Student: The target is an acyltransferase from Micrococcales.

Target sequence: MKIDIAWSTLVRPGCLIRSRRLTVGRGSTINYACVFDNRAGVRIGDRVGIGIGVKFLNTDHDISDPDCRAGSGKSAGVLVGDGVFIGSNAVILPGVTIGDGAVIGASALVSTDCEPHGLYVGVPARLVRTLPLETEPKTATSS

Starting minibinder: MQRRFSLRRDGKSSLAIALKEDGSDSWTVLLIPLSDEDPDNSEIQVYEVLTSELVSNLRAGFEVVELPPQ

The predicted pose of the binder on its target:
């Protein structure tokens, strides 16, 4: 896997990128101060918005030994689908897949896969609703 | 907007990818080491420069050849 940043994509300053295993599709933005612990790879699709300070983690430790909780390392990549929005300061754990059109709330801890078009918030992140697949009609009489 | 540069120093190669928003005078530069010595730990340096300083900053540390667009 080789670094590939599509021409129409922006990467803002202050990011830390640990390896060349990063791909970002077209029309995406990686905001300030994001961290890519990406030794097992991070793939980001098209039209993705990544908020300030988002962290993509690929490595964890086996915690089964009470005498050494930082045990042997495990690595797994992260996959982010198309049209996703990840709110600022969210943390994405190793091996997570975020489905197309999902929204991750600010400061969320994403420890499991996210369904397409799901709104996920909190620590740990939970699905709070599925977002509409069509632009909502305007309601001119709403007050 | 992207510009890409092949960089050489001390027999080692690197790639710079510079990215700028329309209307900005500031580029984000991704400085990517291409050495095979430790490919899994080859951190990518990310920093900001003004347009007027982009090439001069690279040439301060490297032999620089700008690559054609894709």
């Amino acid at each position: 896997m080789k670094i590939d940043i599509a021409w129409s994509t922006l990467v803002r300053p202050g990011c830390l990128i640990r390896s060349r295993r990063l791909t970002v599709g077209r029309g995406s933005t990686i905001n300030y101060a994001c961290v890519f612990d990406n030794r097992a790879g991070v793939r980001i699709g098209d039209r993705v918005g990544i908020g300030i300070g988002v962290k993509f983690l690929n490595t964890d430790h086996d915690i089964s030994d009470p005498d050494c909780r930082a045990g042997s390392g495990k690595s797994a990549g992260v996959l982010v689908g198309d049209g996703v929005f990840i709110g600022s300061n969210a943390v994405i754990l190793p091996g997570v897949t975020i489905g197309d059109g999902a929204v991750i709330g600010a400061s969320a801890l994403v420890s499991t896969d996210c369904e397409p078009h799901g709104l996920y918030v909190g620590v740990p992140a939970r699905l709070v609703r599925t977002l509409p697949l069509e632009t909502e009609p305007k309601t001119a009489t709403s007050s | 907007m992207q510009r890409r540069f092949s960089l050489r120093r001390d027999g080692k190669s690197s790639l710079a990818i510079a990215l700028k928003e329309d209307g900005s005078d500031s580029w984000t530069v991704l400085l990517i080491p291409l050495s095979d010595e430790d490919p899994d730990n080859s951190e990518i340096q990310v920093y900001e420069v003004l347009t007027s300083e982009l090439v001069s900053n690279l040439r301060a540390g490297f032999e620089v050849v700008e690559l054609p667009p894709q």

Tutor: Every structure and binding effect we discuss is a computational prediction, not a measurement.

Student: Does the binder's E21Y mutant lose affinity for the target?

Tutor: Yes, predicted affinity is lost. A loop glutamate gives up its charge for an aromatic ring. Neither version has a reliable placement on the target, so contacts cannot explain the loss. The starting design remains the incumbent, our best so far.

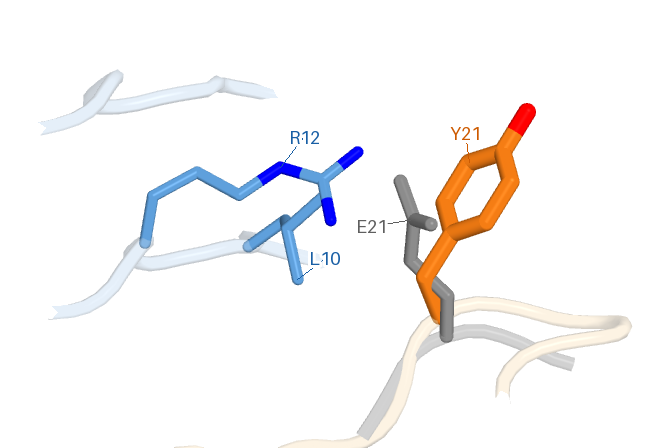
Binder edit E21Y near target L10 and R12, with the old side chain gray, the new one orange and target residues blue. Throughout, dashed lines are the polar contacts of just the one model drawn; the description keeps to bonds found in a majority of the models.

Student: Assume E21I and Q70E are introduced. Is binding predicted to drop?

Tutor: Yes, it's predicted to drop. One loop trades an acid for a branched hydrophobe, while the tail gains an acid. Again the binding arrangement is too uncertain to interpret, and neither edit is kept.

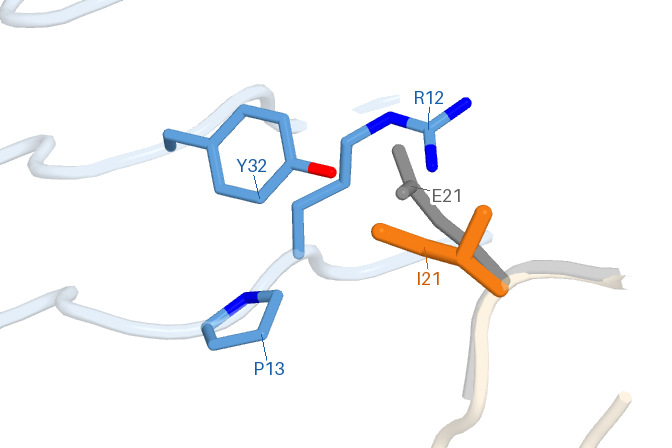
E21I near target R12, P13 and Y32, with the old binder laid onto the new pose.

Student: After P69S, does binding go down?

Tutor: No, predicted binding goes up instead. The binder now settles into a credible position, with S69 in its tail against target W7. Removing proline's rigid ring may help the tail adjust. This mutant becomes the incumbent.

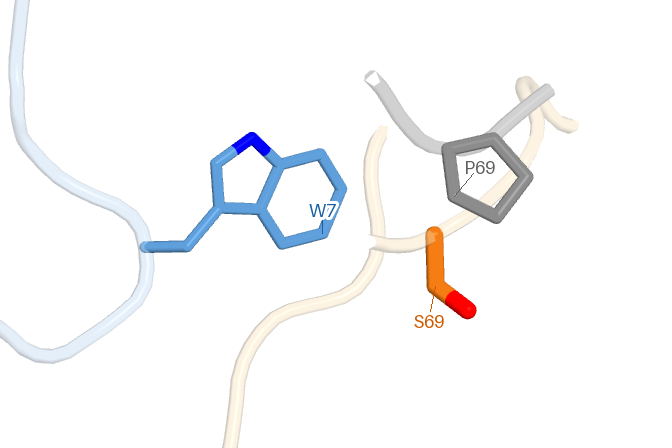
P69S beside target W7.

Student: How's binding affected by R4L with L34F?

Tutor: Very negatively, the prediction says. In the incumbent's first strand, R4 hydrogen-bonds to the backbone of target I5 and rests against target W7, while binder loop residue L34 only grazes target R20. The mutant has no dependable placement. Leucine's side chain cannot make that hydrogen bond, though either edit could be responsible. Both are discarded.

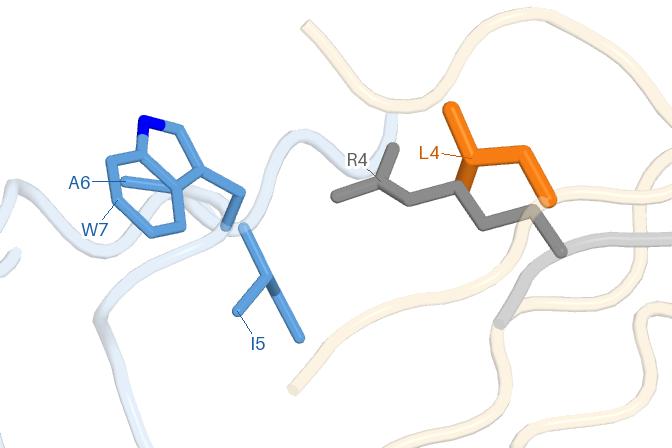
R4L with target I5, A6 and W7.

Student: Does the mutant with S35Q and N41D lose affinity?

Tutor: No, predicted affinity is roughly preserved. Binder S35 has a backbone hydrogen bond to target R20, which Q35 merely brushes. Binder N41 hydrogen-bonds to target R39, whereas D41 finds no lasting partner despite its negative charge. These loop contacts seem dispensable, but with no gain, the incumbent stays.

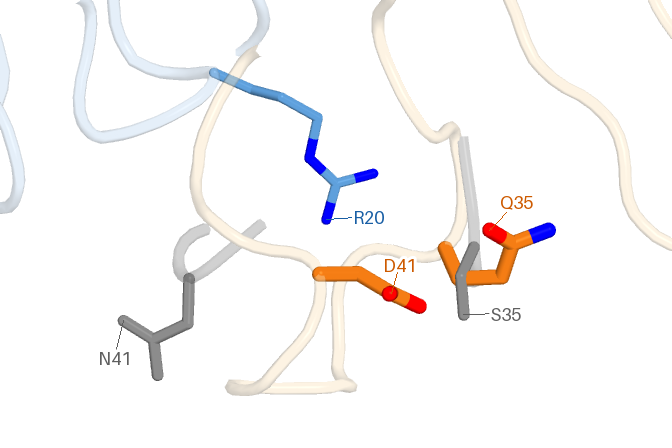
N41D and S35Q with target R20, the old binder laid onto the new pose.

Student: Suppose R4K and D38N go in. Is binding predicted to drop?

Tutor: Yes, it's predicted to drop sharply, and the binder's position becomes uncertain. Binder loop residue D38 has no regular target contact, so suspicion falls on R4K. Lysine keeps the charge but lacks arginine's flat guanidinium group, which may suit the target's I5 backbone and W7 ring. Neither edit is kept.

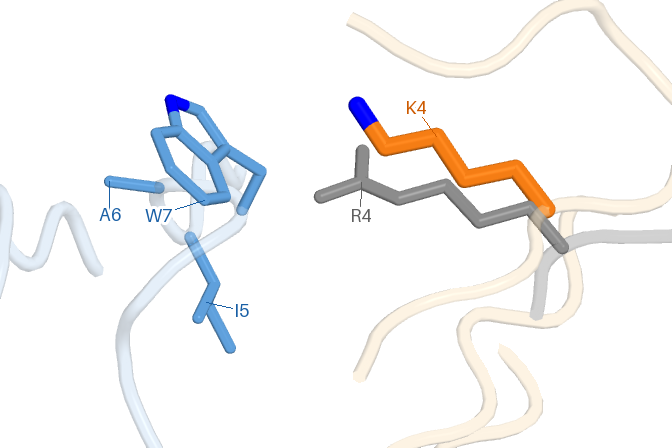
R4K with target I5, A6 and W7.

Student: After R4W, K20L, I32T and P33W together, does binding go down?

Tutor: Yes, predicted binding falls a long way, leaving no trustworthy arrangement. Besides replacing binder R4, this alters the third strand, where I32 lies against target I3 and R20, and the P33 backbone hydrogen-bonds to that same arginine. Binder K20, in the second strand, only skims target L10. No single edit can be blamed, and the incumbent stands.

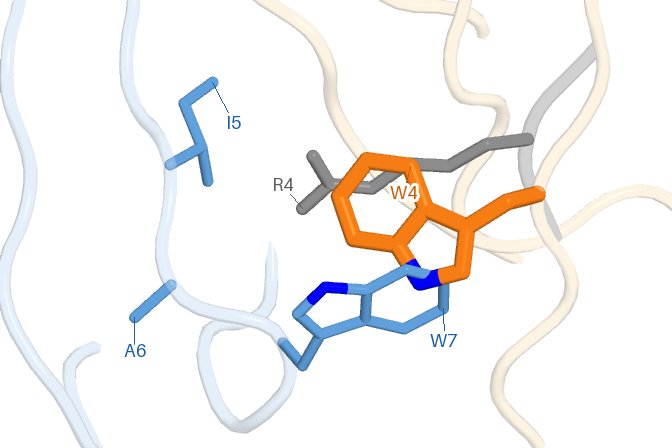
R4W with target I5, A6 and W7, the mutant laid onto the earlier design's pose.

Student: How's binding affected by R4I alone?

Tutor: Negatively, with a large predicted loss, so the edit is rejected. This isolates binder position 4. Isoleucine's branched hydrocarbon cannot replace arginine's hydrogen bond to target I5, which may be why the mutant no longer docks convincingly.

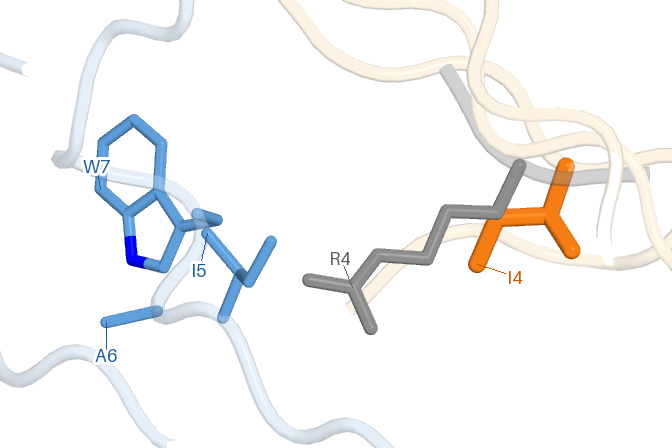
R4I with target I5, A6 and W7.

Student: Does the mutant with I32D and E48L lose affinity?

Tutor: Yes, much of the predicted affinity is lost, along with any clear placement. Aspartate puts a charge where binder I32 meets target I3 and R20, plausibly spoiling hydrophobic packing despite the nearby arginine. But E48L also replaces a fourth-strand residue touching target P13, so the cause is unresolved. The incumbent stays.

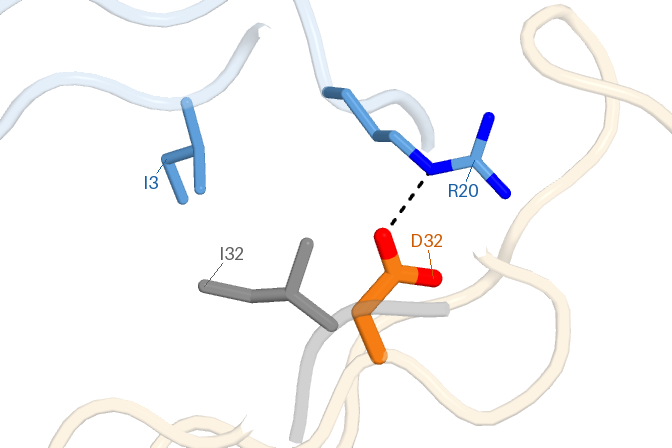
I32D with target I3 and R20.

Student: Assume R4G is introduced. Is binding predicted to drop?

Tutor: Yes, it's predicted to drop steeply, with no settled binding position. Glycine has no side chain to offer target I5 or W7. Since shrinking this residue also hurts, crowding alone seems an unlikely explanation for the earlier losses. The binder keeps R4.

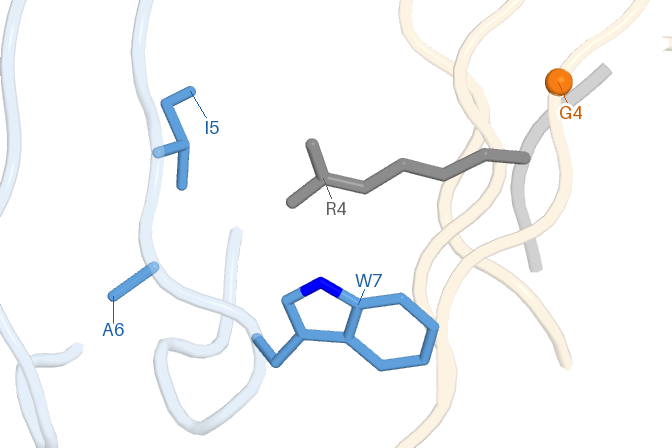
R4G with target I5, A6 and W7.

Student: After L19F and P68A, does binding go down?

Tutor: No, predicted binding goes up greatly. In the binder's second strand, L19 contacts target L10 and V11; the larger F19 ring also reaches target I5 and T9. Binder position 68 just brushes target W7 either way. Elsewhere, binder E21 gains a hydrogen bond to target Y32, binder T28 loses one to the target's V11 backbone, and binder V46 leaves target I17. Fuller hydrophobic packing by phenylalanine is a plausible cause, though it isn't isolated. Both edits enter the incumbent.

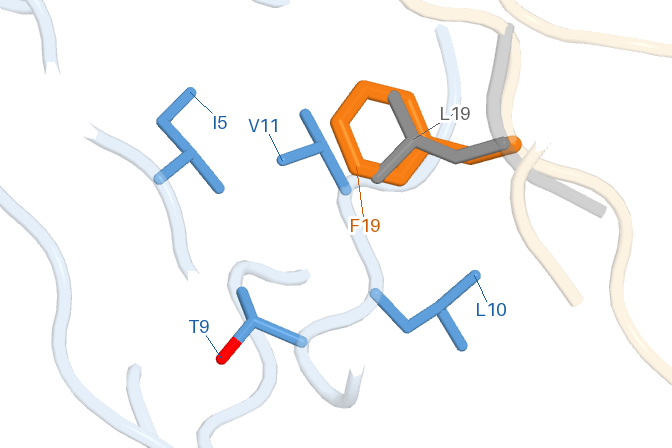
L19F with target I5, T9, L10 and V11.

Student: How's binding affected by F19L, T28V, D40E and E43H?

Tutor: Very negatively in the prediction, and the mutant cannot be placed reliably. It gives up the F19 ring and changes binder T28, which lies against target R12 and P13. In the binder's loop, D40 forms a salt bridge with target R21, and E43 touches target R18. Losing the ring may matter, but so may the rest. None is carried forward.

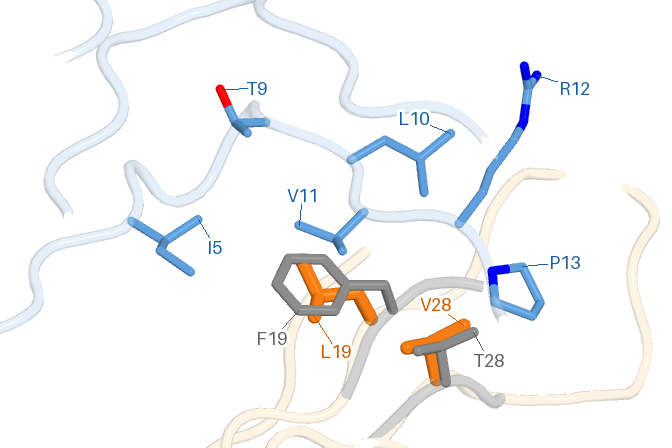
F19L and T28V with target I5, T9, L10, V11, R12 and P13.

Student: Does the L30F mutant lose affinity?

Tutor: Yes, predicted affinity falls heavily. Binder L30, in the third strand, sits against target I17, and with phenylalanine no convincing complex emerges. Both side chains are hydrophobic, so the ring is probably too bulky or poorly shaped for this spot. Leucine stays.

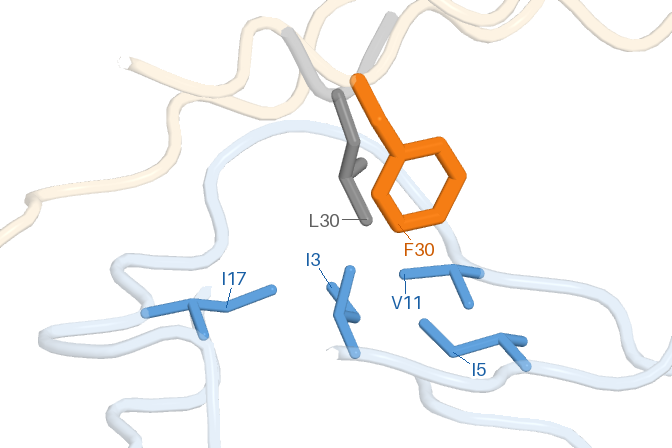
L30F with target I3, I5, V11 and I17.

Student: Suppose L67E goes in. Is binding predicted to drop?

Tutor: No, it's predicted to rise. Binder L67, in the fifth strand, hardly reaches target W7, and glutamate makes no persistent contact. Target W7 now rests against binder A68 instead of S69, while binder V46 regains target I17 and binder D40 meets target R39. The benefit may be indirect, with glutamate favoring solvent as its neighbors adjust. This is the new incumbent.

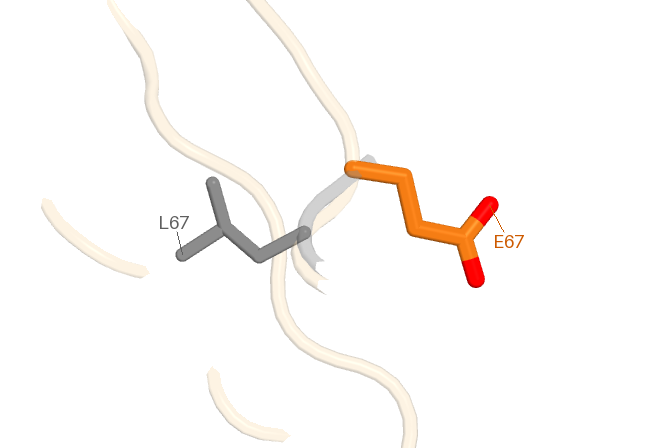
L67E, with no target residue close enough to be drawn.

Student: After E21Q, I32V, I44V and E53K, does binding go down?

Tutor: No, predicted binding goes up instead. Binder E21 touches target L10, forms a salt bridge with R12 and hydrogen-bonds to Y32. Glutamine, whose amide can donate a hydrogen bond, instead engages the target's V11 backbone and touches P13, while binder D22 takes over the salt bridge.

Binder V32 retains contact with target I3 and R20. Binder V44 keeps its packing and backbone-to-backbone hydrogen bond with target I17 but lets go of target S19 and R20. Binder helix position 53 has no lasting contact either way. Binder T28 also releases target P13, and binder D40 releases target R39. No edit earns sole credit, and all four join the incumbent.

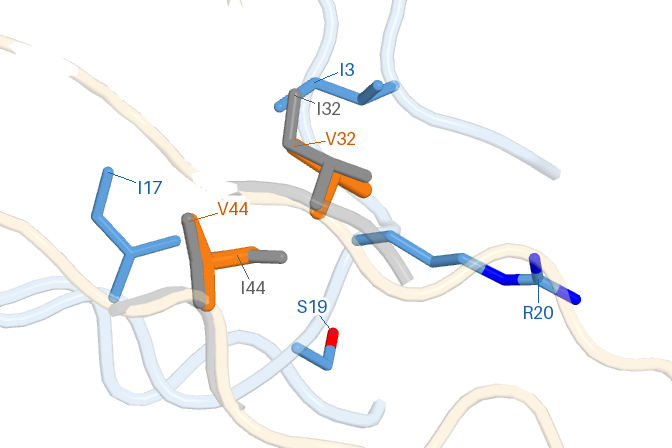
I44V and I32V with target I3, I17, S19 and R20.

Student: How's binding affected by R4W on its own?

Tutor: Negatively, by a wide predicted margin. Tryptophan still lies against target W7, but the hydrogen bond to the target's I5 backbone disappears. That suggests packing alone is insufficient here, and the incumbent keeps arginine.

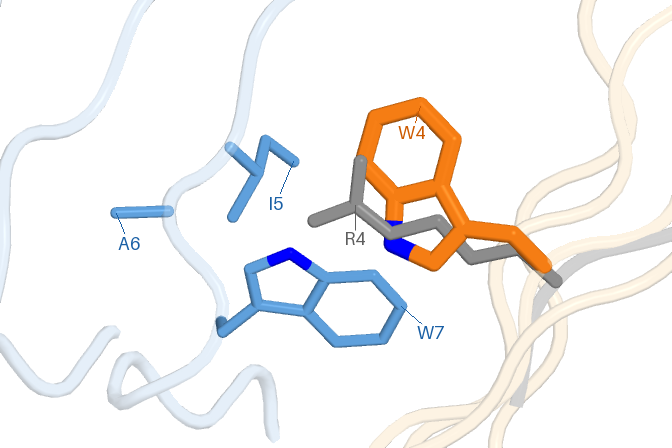
R4W with target I5, A6 and W7.

Student: Does the mutant with R4K, F19L, L30S and L34F lose affinity?

Tutor: Yes, the predicted loss is large, and its placement is unclear. It replaces the arginine bonded to target I5, removes the ring by target L10 and V11, and puts a small polar serine where leucine meets target I17. Binder L34 bonds to target R20 through its backbone, which phenylalanine could in principle also do. The effects cannot be separated, and the incumbent holds.

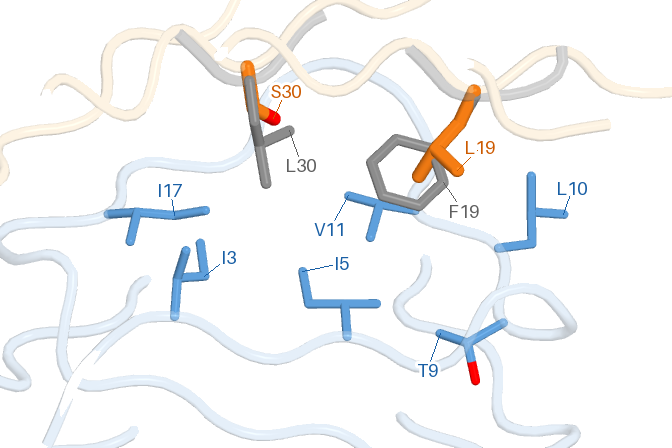
F19L and L30S with target I3, I5, T9, L10, V11 and I17, the mutant laid onto the earlier design's pose.

Student: Which design is best overall?

Tutor: The incumbent carrying L19F, E21Q, I32V, I44V, E53K, L67E, P68A and P69S, predicted to bind far better than the start: MQRRFSLRRDGKSSLAIAFKQDGSDSWTVLLVPLSDEDPDNSEVQVYEVLTSKLVSNLRAGFEVVEEASQ

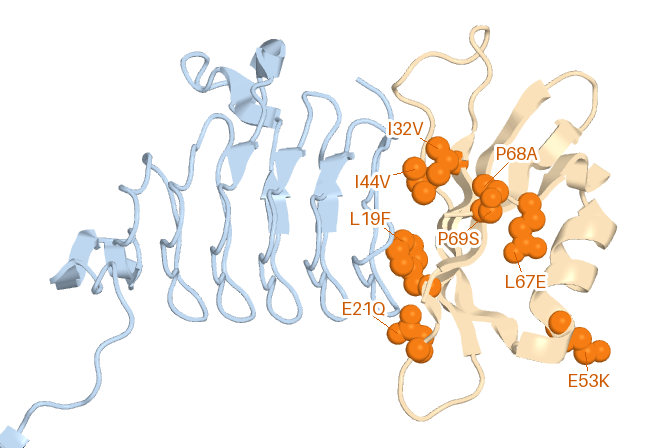
The final complex, with the target pale blue, the binder pale orange and side chains that differ from the start as orange spheres.

Student: What does this target want from a binder?

Tutor: The predictions favor hydrophobic packing and backbone hydrogen bonds along the target's N-terminal loops. The clearest preferences are arginine at binder position 4, facing target I5 and W7, and leucine over phenylalanine at 30, against target I17. Combined edits suggest phenylalanine at 19, valine or isoleucine at 32 and 44, and glutamine at 21.

In the modelled interface, binder acids D22 and D40 pair with target R12 and R21, while binder Q2, A68 and Q70 gather around target W7. The backbone at binder positions 33 and 34 holds target R20. Near the binder's tail, the predictions favor glutamate over leucine at 67 and serine over proline at 69.

They argue against replacing binder R4 or adding an aromatic ring at 30 and, less certainly, against polar side chains at 32 or a return to leucine at 19.